Engineer: How does a binder grip a patch of strands where exposed backbone and hydrophobic side chains sit among charges of both signs? The target is a cupin from Turicibacter, and the binder is a nanobody, numbered sequentially along its chain.

Target: MSEQNQFYKLKSLNEAQRVIASNSKFRTVYFKFDVGRGLPKHSHNGYATIYVIKGEIGMSFSDGQSYELLTGDFLSFDARVEHDVLATLESEILVTISESLD

Starting nanobody: QVQLVESGGGLAQAGGSLRLSCAASGRTSSIYYMAWFRQPPGKEREFVAAGGWDTGVTYYADSVKGRFTISRDNAKNTVYLQMNSLKPEDTAVYYCAAIVPSGGSGYFWKLYWGQGTQVTVSS

Here is the predicted structure of the unmutated complex.
Amino acid sequence: MSEQNQFYKLKSLNEAQRVIASNSKFRTVYFKFDVGRGLPKHSHNGYATIYVIKGEIGMSFSDGQSYELLTGDFLSFDARVEHDVLATLESEILVTISESLD
Amino acid sequence: QVQLVESGGGLAQAGGSLRLSCAASGRTSSIYYMAWFRQPPGKEREFVAAGGWDTGVTYYADSVKGRFTISRDNAKNTVYLQMNSLKPEDTAVYYCAAIVPSGGSGYFWKLYWGQGTQVTVSS
Repeated sequence: MSEQNQFYKLKSLNEAQRVIASNSKFRTVYFKFDVGRGLPKHSHNGYATIYVIKGEIGMSFSDGQSYELLTGDFLSFDARVEHDVLATLESEILVTISESLD
Repeated sequence: QVQLVESGGGLAQAGGSLRLSCAASGRTSSIYYMAWFRQPPGKEREFVAAGGWDTGVTYYADSVKGRFTISRDNAKNTVYLQMNSLKPEDTAVYYCAAIVPSGGSGYFWKLYWGQGTQVTVSS
């Protein structure tokens, strides 16, 4: 049996977090954060993207880089560098994470 | 547990300055961000500024950029909000918050709140 397609109406989700795609190559997770919430410092042995559906987040990386991402902004990054996400407004984001490089 | 005590609020004239302080105690080594929020009369609490406890990264709401500065005194476990060029719109109760990674692996933020300090800016 091949992998089945998955369809989500993201506007209809009432969950703070939902894995919306998961396969042998990548995982995509929907997050909803109240202001002041987010994802504490972490890393993953792979590459990632983050897309801001709505709101505003700060991302800071252990190499000293930081970004303010607004509604509609997209960031592609090396997830091996430790990073965190802080919501500075109520926010909804999509995070796609590649398969582990090991 | 983290306990937070704000001070430095009060009455200011438009164009004036105030400096808020937030003294942290308890398990302060767990703090990752310190932040300031405010609740204007009749409105919901809104973000003002955040600073990384050890990283020095700062974030500011657009409405305060260039006027407010968050800073930390590492020796005193105290964070400050320097508020310059105050406007009547800055009138609010200002809350300090400590943002701490929590959960088994530290995979979500938990917030600890101070009691708040009133700032009133008259025209």

Analyst: All structures and binding changes here are computed from modelled interfaces, and none is measured. At the start, the binder's CDR3 lies along the target's G36 to P40, while CDR1 meets D84 and CDR2 reaches E68. Each step is compared with the best design so far, the template.

Engineer: What does W109K, in the binder's CDR3, do to the interaction?

Analyst: It is predicted to loosen it greatly. The tryptophan rests against the target's R37 through P40 and D84, and hydrogen-bonds to R37 and the V85 backbone. Lysine yields no reliable pose, so this template seems to depend on that broad ring. W109 stays.

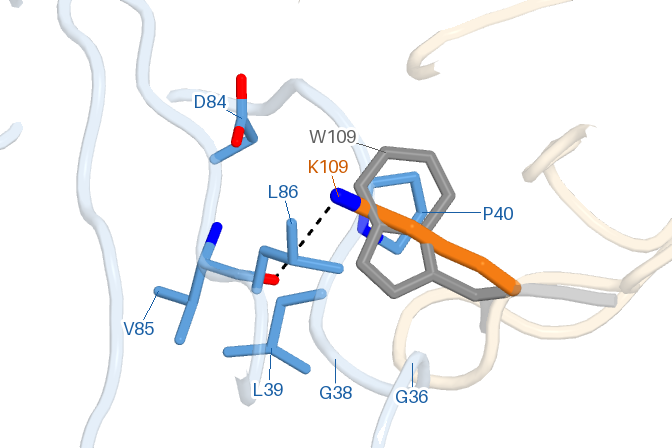
W109K beside target G38, L39, P40 and D84, with the old side chain gray, the new one orange and target residues blue. In every panel, a dashed line is a polar contact in that particular model; the discussion ignores those that don't recur across predictions.

Engineer: Would F108D, next door, compromise the hold?

Analyst: Unlikely; the modelled hold tightens. The phenylalanine only grazes the target's G38 and P40. Aspartate forms a salt bridge with R37 and a hydrogen bond to the G38 backbone, which probably outweighs binder L111 losing touch with R37. F108D joins the template.

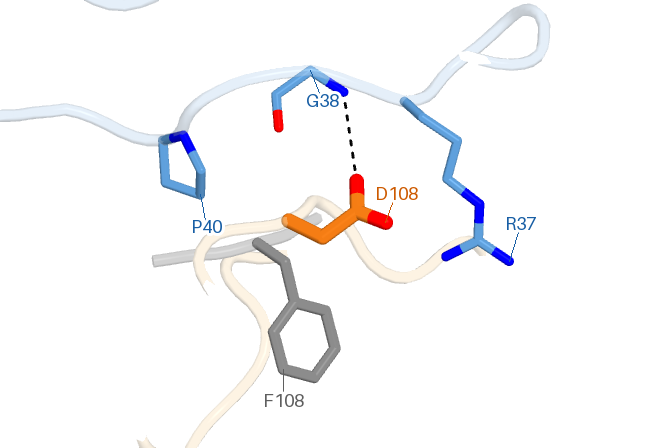
F108D with target R37, G38 and P40.

Engineer: Can I order D108Q+L111V without worrying about losing binding?

Analyst: No, predicted binding drops sharply, and no dependable pose emerges. Glutamine removes the charge that pairs with the target's R37, while valine shortens a CDR3 side chain lying against G36. Either could be responsible, and neither is kept.

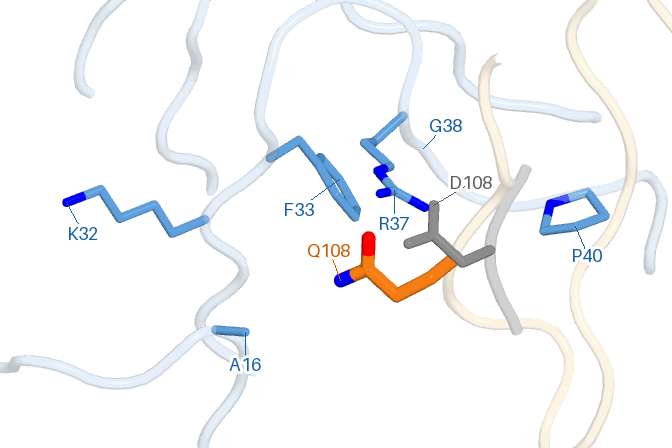
D108Q near target F33, R37, G38 and P40.

Engineer: Does W109K enhance binding now that D108 is present?

Analyst: No, it again reduces computed binding greatly. The tryptophan still covers the target's R37 through P40, and the lysine variant cannot be placed with confidence. A neighbouring aspartate is evidently not enough to support this replacement.

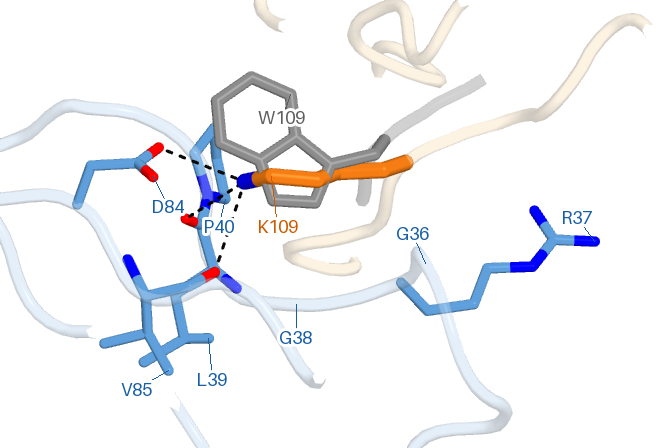
W109K with target G36 through P40, D84 and V85.

Engineer: Could I99A, also in CDR3, cost the binder some grip?

Analyst: Yes, the predicted grip loosens severely, leaving no settled pose. Isoleucine only brushes the target's G36 and L86, so its contacts hardly explain the loss. Its branched bulk may brace the loop in a way alanine cannot. I99 stays.

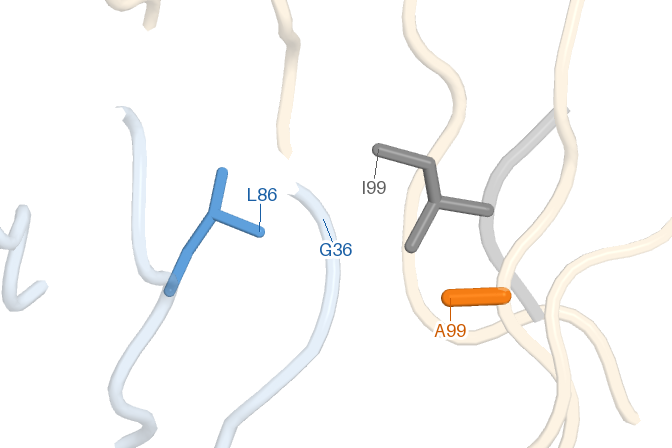
I99A beside target G36 and L86.

Engineer: With Y32R+Y107W, does the binder become less sticky?

Analyst: No, it is expected to be about equally sticky. In CDR1, tyrosine lies against the target's K41 and hydrogen-bonds to D84, whereas arginine just skims D84. In CDR3, tryptophan turns a glancing approach into real contact with target L39. The changes may offset each other, or both may matter little. The template is unchanged.

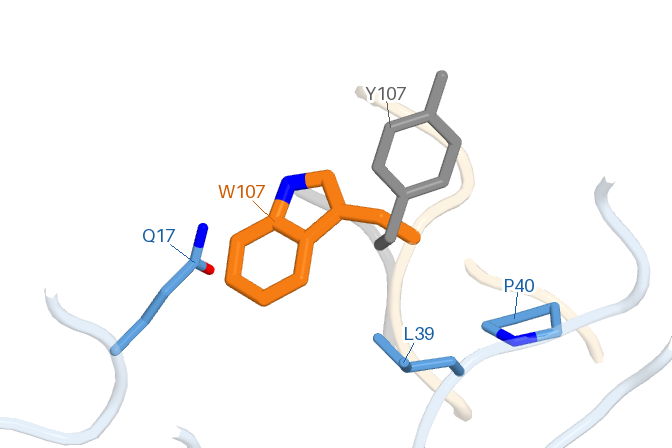
Y107W with target Q17, L39 and P40.

Engineer: Say what Y32R+Y59T does to the interaction.

Analyst: It loosens it drastically in the model, with no credible pose. Binder Y59, in CDR2, lies over the target's G58 and E68 and hydrogen-bonds to the backbone of M59 and S60. Threonine has far less reach. Since Y32R is tolerated alongside Y107W, suspicion falls on Y59T, though this pair cannot isolate it. Both are dropped.

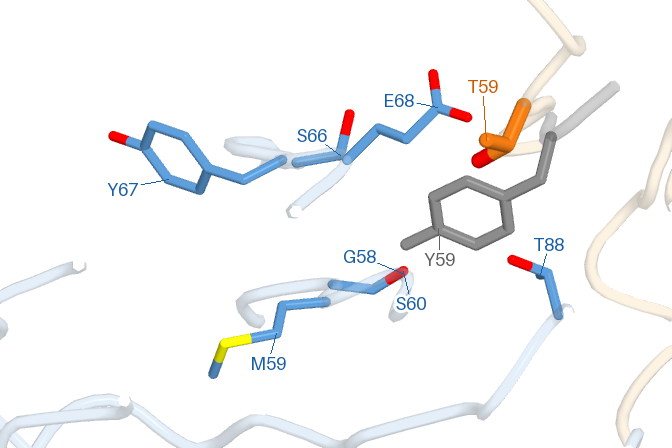
Y59T near target G58, M59, S60 and E68.

Engineer: Would Y33L+Y107I compromise the hold?

Analyst: Yes, the computed hold is much weaker and the pose uncertain. Binder Y33, in CDR1, hydrogen-bonds to the target's S60 and D84 while leaning on D84 and L86. Leucine cannot make those side-chain bonds. Y107 has only faint contacts, making Y33L the likelier cause, but the effects are not separated. Both tyrosines stay.

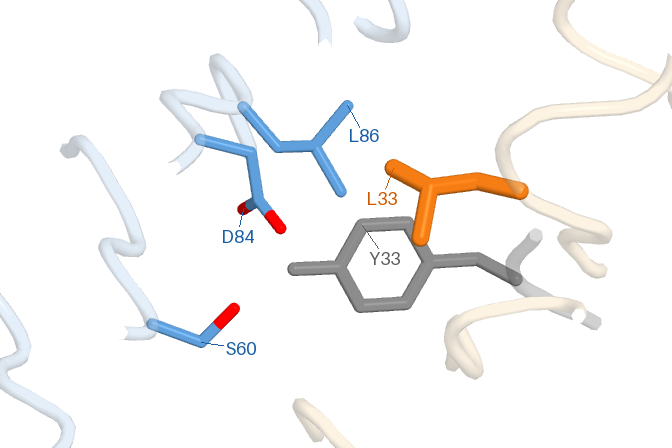
Y33L with target S60, D84 and L86.

Engineer: Is Y59V safe to order?

Analyst: No, binding is expected to fall steeply, and no trustworthy pose appears. Valine is hydrophobic but short and branched, so it probably cannot span the target's G58 and E68 as the ring does. It also lacks the hydroxyl. Y59 stays.

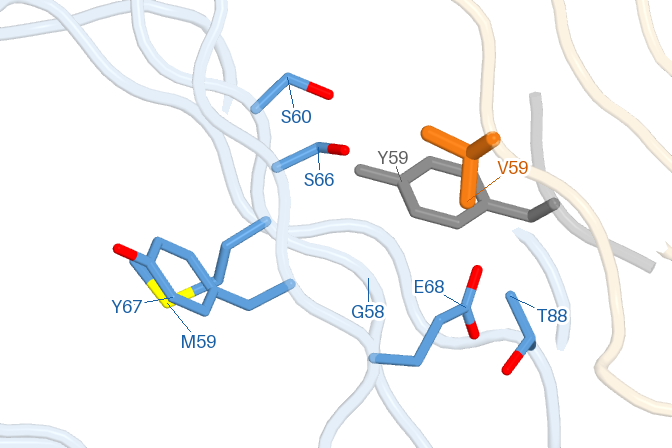
Y59V beside target G58, M59, S60 and E68.

Engineer: Does Y59F enhance binding?

Analyst: No, predicted binding is essentially unaltered. Phenylalanine gives up the hydrogen bonds to the target's M59 and S60 backbone, but keeps contact with G58 and E68 and adds M59 and S66. That suggests the ring matters more than the hydroxyl. With no gain, the template keeps tyrosine.

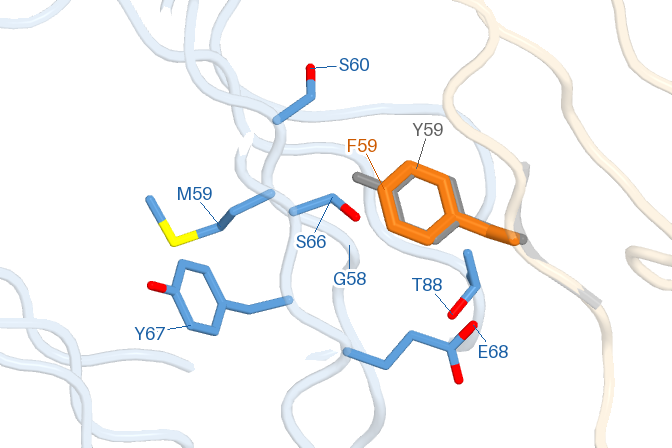
Y59F with target G58, M59, S66 and E68.

Engineer: Could Y33D cost some grip?

Analyst: Yes, the modelled grip loosens a great deal, with no clear pose. Aspartate removes the ring that meets the target's L86 and brings a negative charge toward D84, where tyrosine offers a hydrogen bond. Lost reach and repulsion may both contribute. It is not kept.

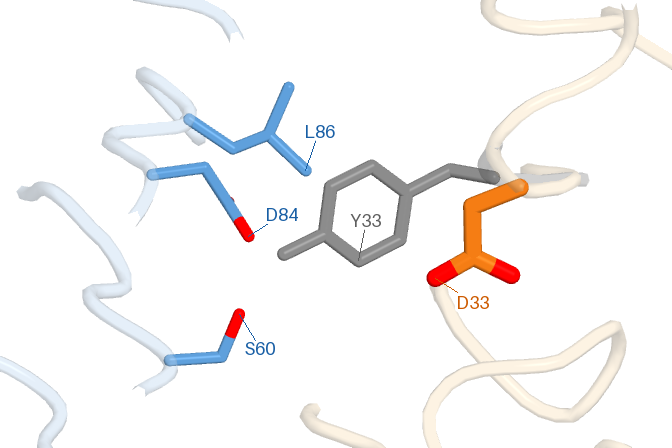
Y33D laid onto the earlier design's pose, with target S60, D84 and L86.

Engineer: Does Y33N+D108N make the binder less sticky?

Analyst: Yes, far less sticky by prediction, and its placement is unresolved. Asparagine at binder position 33 can hydrogen-bond but is probably too short to link the target's S60, D84 and L86. At 108 it keeps aspartate's shape without the charge for R37. The blame cannot be divided, and both are dropped.

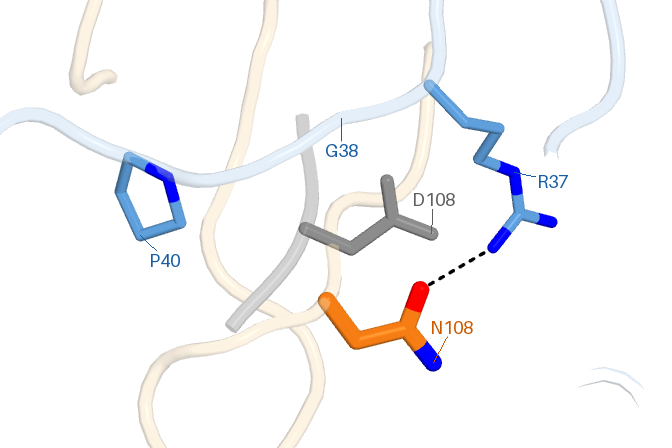
D108N near target R37, G38 and P40.

Engineer: What does Y33S do to the interaction?

Analyst: It is computed to loosen it greatly, again without a convincing pose. Serine keeps a hydroxyl but holds it close to the binder's backbone. The target's S60 and D84 seem to need that group farther out, on a ring that also covers L86. Y33 stays.

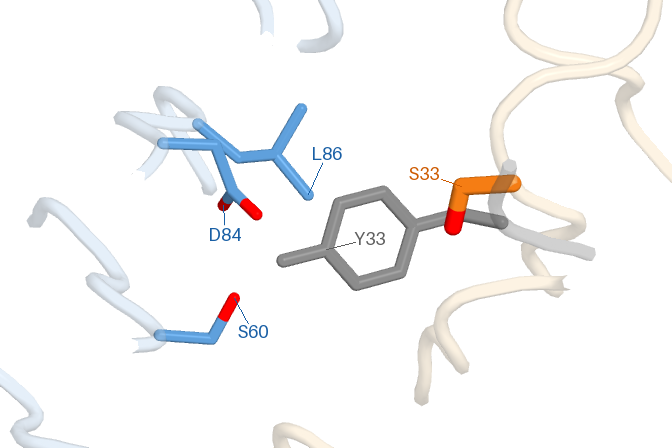
Y33S beside target S60, D84 and L86.

Engineer: Would V57E, in CDR2, compromise the hold?

Analyst: Yes, the predicted hold weakens severely, and no firm pose remains. Valine nestles against the target's S60 and S66. Glutamate is longer and costly to shield from water, so it may fit this close contact poorly, even between polar neighbours. V57 stays.

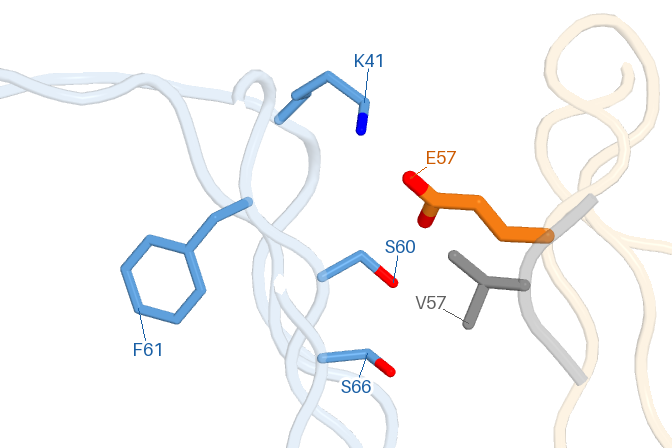
V57E with target K41, S60, F61 and S66.

Engineer: Can I order Y32E+G56D without losing binding?

Analyst: Yes, binding is predicted to improve, though the contacts do not explain why. At binder position 32, glutamate gives up tyrosine's contact with the target's K41 and hydrogen bond to D84, and puts a like charge near D84. Position 56, in CDR2, makes no lasting target contact before or after. Neither replacement can be credited alone, and both enter the template.

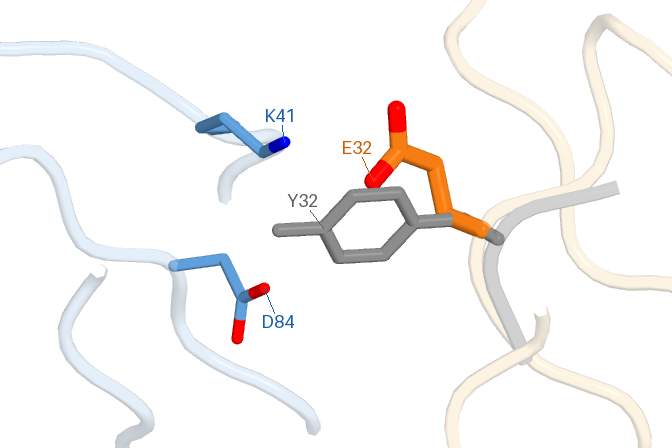
Y32E near target K41 and D84.

Engineer: Does E32W+W109R enhance binding?

Analyst: No, it strongly reduces predicted binding. Binder W32 meets the target's L39 and P40 and hydrogen-bonds to D84. R109 touches R37, G38 and P40 and bonds to the G38 backbone, but loses tryptophan's contacts with L39 and D84 and its bonds to R37 and V85.

Elsewhere, binder D108 loses its bond to target G38, V57 leaves S66, I99 shifts from L86 to G36, and Y107 reaches Q17. The losses apparently outweigh the gains, without singling out either replacement. Neither is kept.

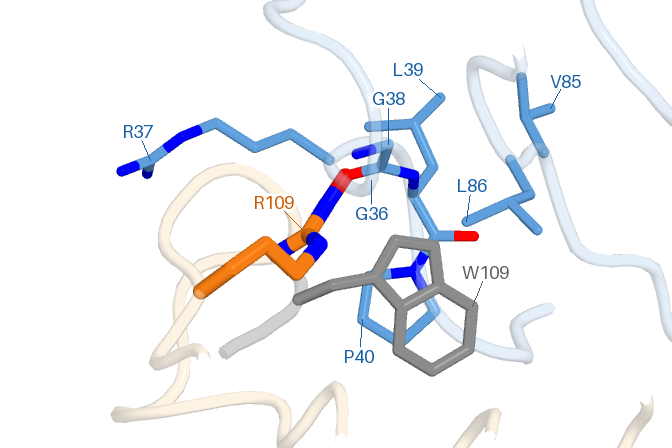
W109R with target R37, G38, L39, P40 and V85.

Engineer: Could Y59N cost some grip?

Analyst: Yes, the expected grip is much looser, with no reliable pose. In this template, tyrosine covers the target's G58, E68 and L86 and bonds to the M59 backbone. Asparagine offers hydrogen bonding without that broad face, which again suggests the ring is what counts. Y59 stays.

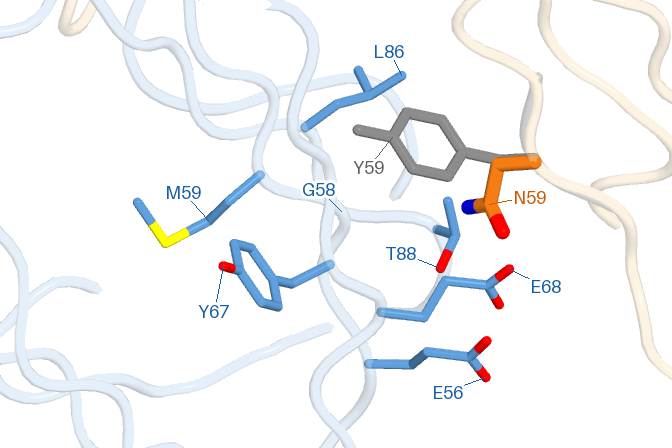
Y59N laid onto the earlier design's pose, with target G58, M59, E68 and L86.

Engineer: With Y33V, does the binder become less sticky?

Analyst: Yes, much less so in the model, and the pose is undetermined. Valine might suit the target's L86, but its side chain cannot hydrogen-bond to S60 or D84. Taken with serine, this suggests the site wants reach, a hydrophobic surface and a polar tip together. The template keeps Y33.

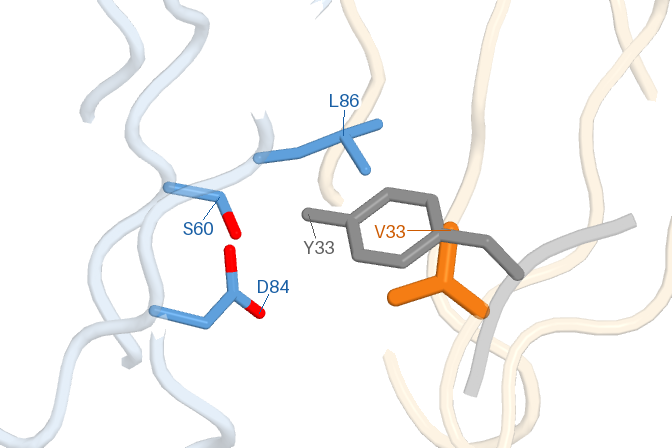
Y33V with target S60, D84 and L86.

Engineer: Say what W109K does in the template carrying E32, D56 and D108.

Analyst: Here it is predicted to tighten the interaction. Lysine gives up tryptophan's contact with the target's P40 and bond to V85, but forms a salt bridge with D84. It keeps the bond to R37, adds hydrogen bonds to the G38 and L39 backbone, and touches L86. Binder E32 now meets target P40 and bonds to the K41 backbone, and framework F47 gains contact with V35.

The only sequence difference from step 4 is Y32E+G56D. Perhaps lysine eases the like-charge pairing of binder E32 and target D84, while E32 takes over at P40. W109K is kept.

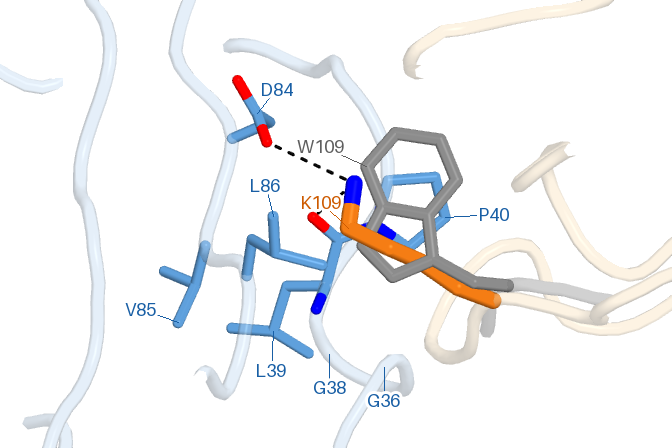
W109K among target G38, L39, P40, D84 and L86.

Engineer: Which design is best overall?

Analyst: The one carrying Y32E+G56D+F108D+W109K. It has a confidently modelled interface and is predicted to bind far better than the start.

Final nanobody: QVQLVESGGGLAQAGGSLRLSCAASGRTSSIEYMAWFRQPPGKEREFVAAGGWDTDVTYYADSVKGRFTISRDNAKNTVYLQMNSLKPEDTAVYYCAAIVPSGGSGYDKKLYWGQGTQVTVSS

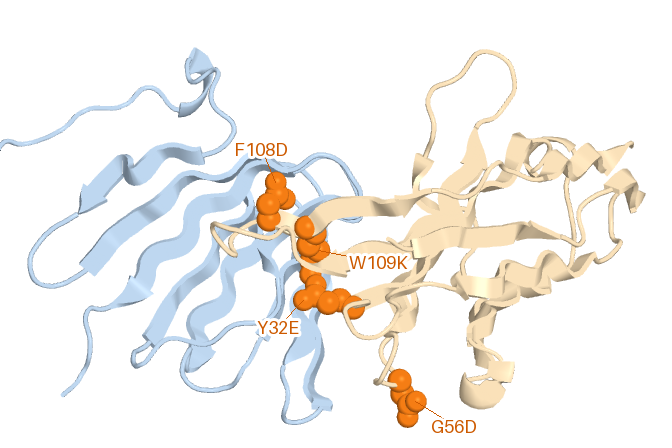
The final complex, with the target pale blue, the binder pale orange and the side chains that differ from the start as orange spheres.

Engineer: So what does this target want from a binder?

Analyst: The predictions favor tyrosine at binder position 33, linking the target's S60, D84 and L86, and an aromatic ring at 59, over G58 and E68. They favor aspartate at 108, paired with target R37. At 109 they favor lysine facing target D84, but only with E32 and D56 present; otherwise tryptophan does much better.

They also favor keeping the binder's hydrophobic V57 and I99. In the framework, F37 and F47 rest against target V35 and K65 pairs with E68, although no replacement tests them.

The predictions argue against small or non-aromatic side chains at binder positions 33 and 59, glutamate at 57 and alanine at 99. Neutralizing 108 also looks risky, though it is seen only in paired replacements. Avoid judging a charge in isolation, since the same lysine can weaken or strengthen predicted binding depending on the rest of the binder.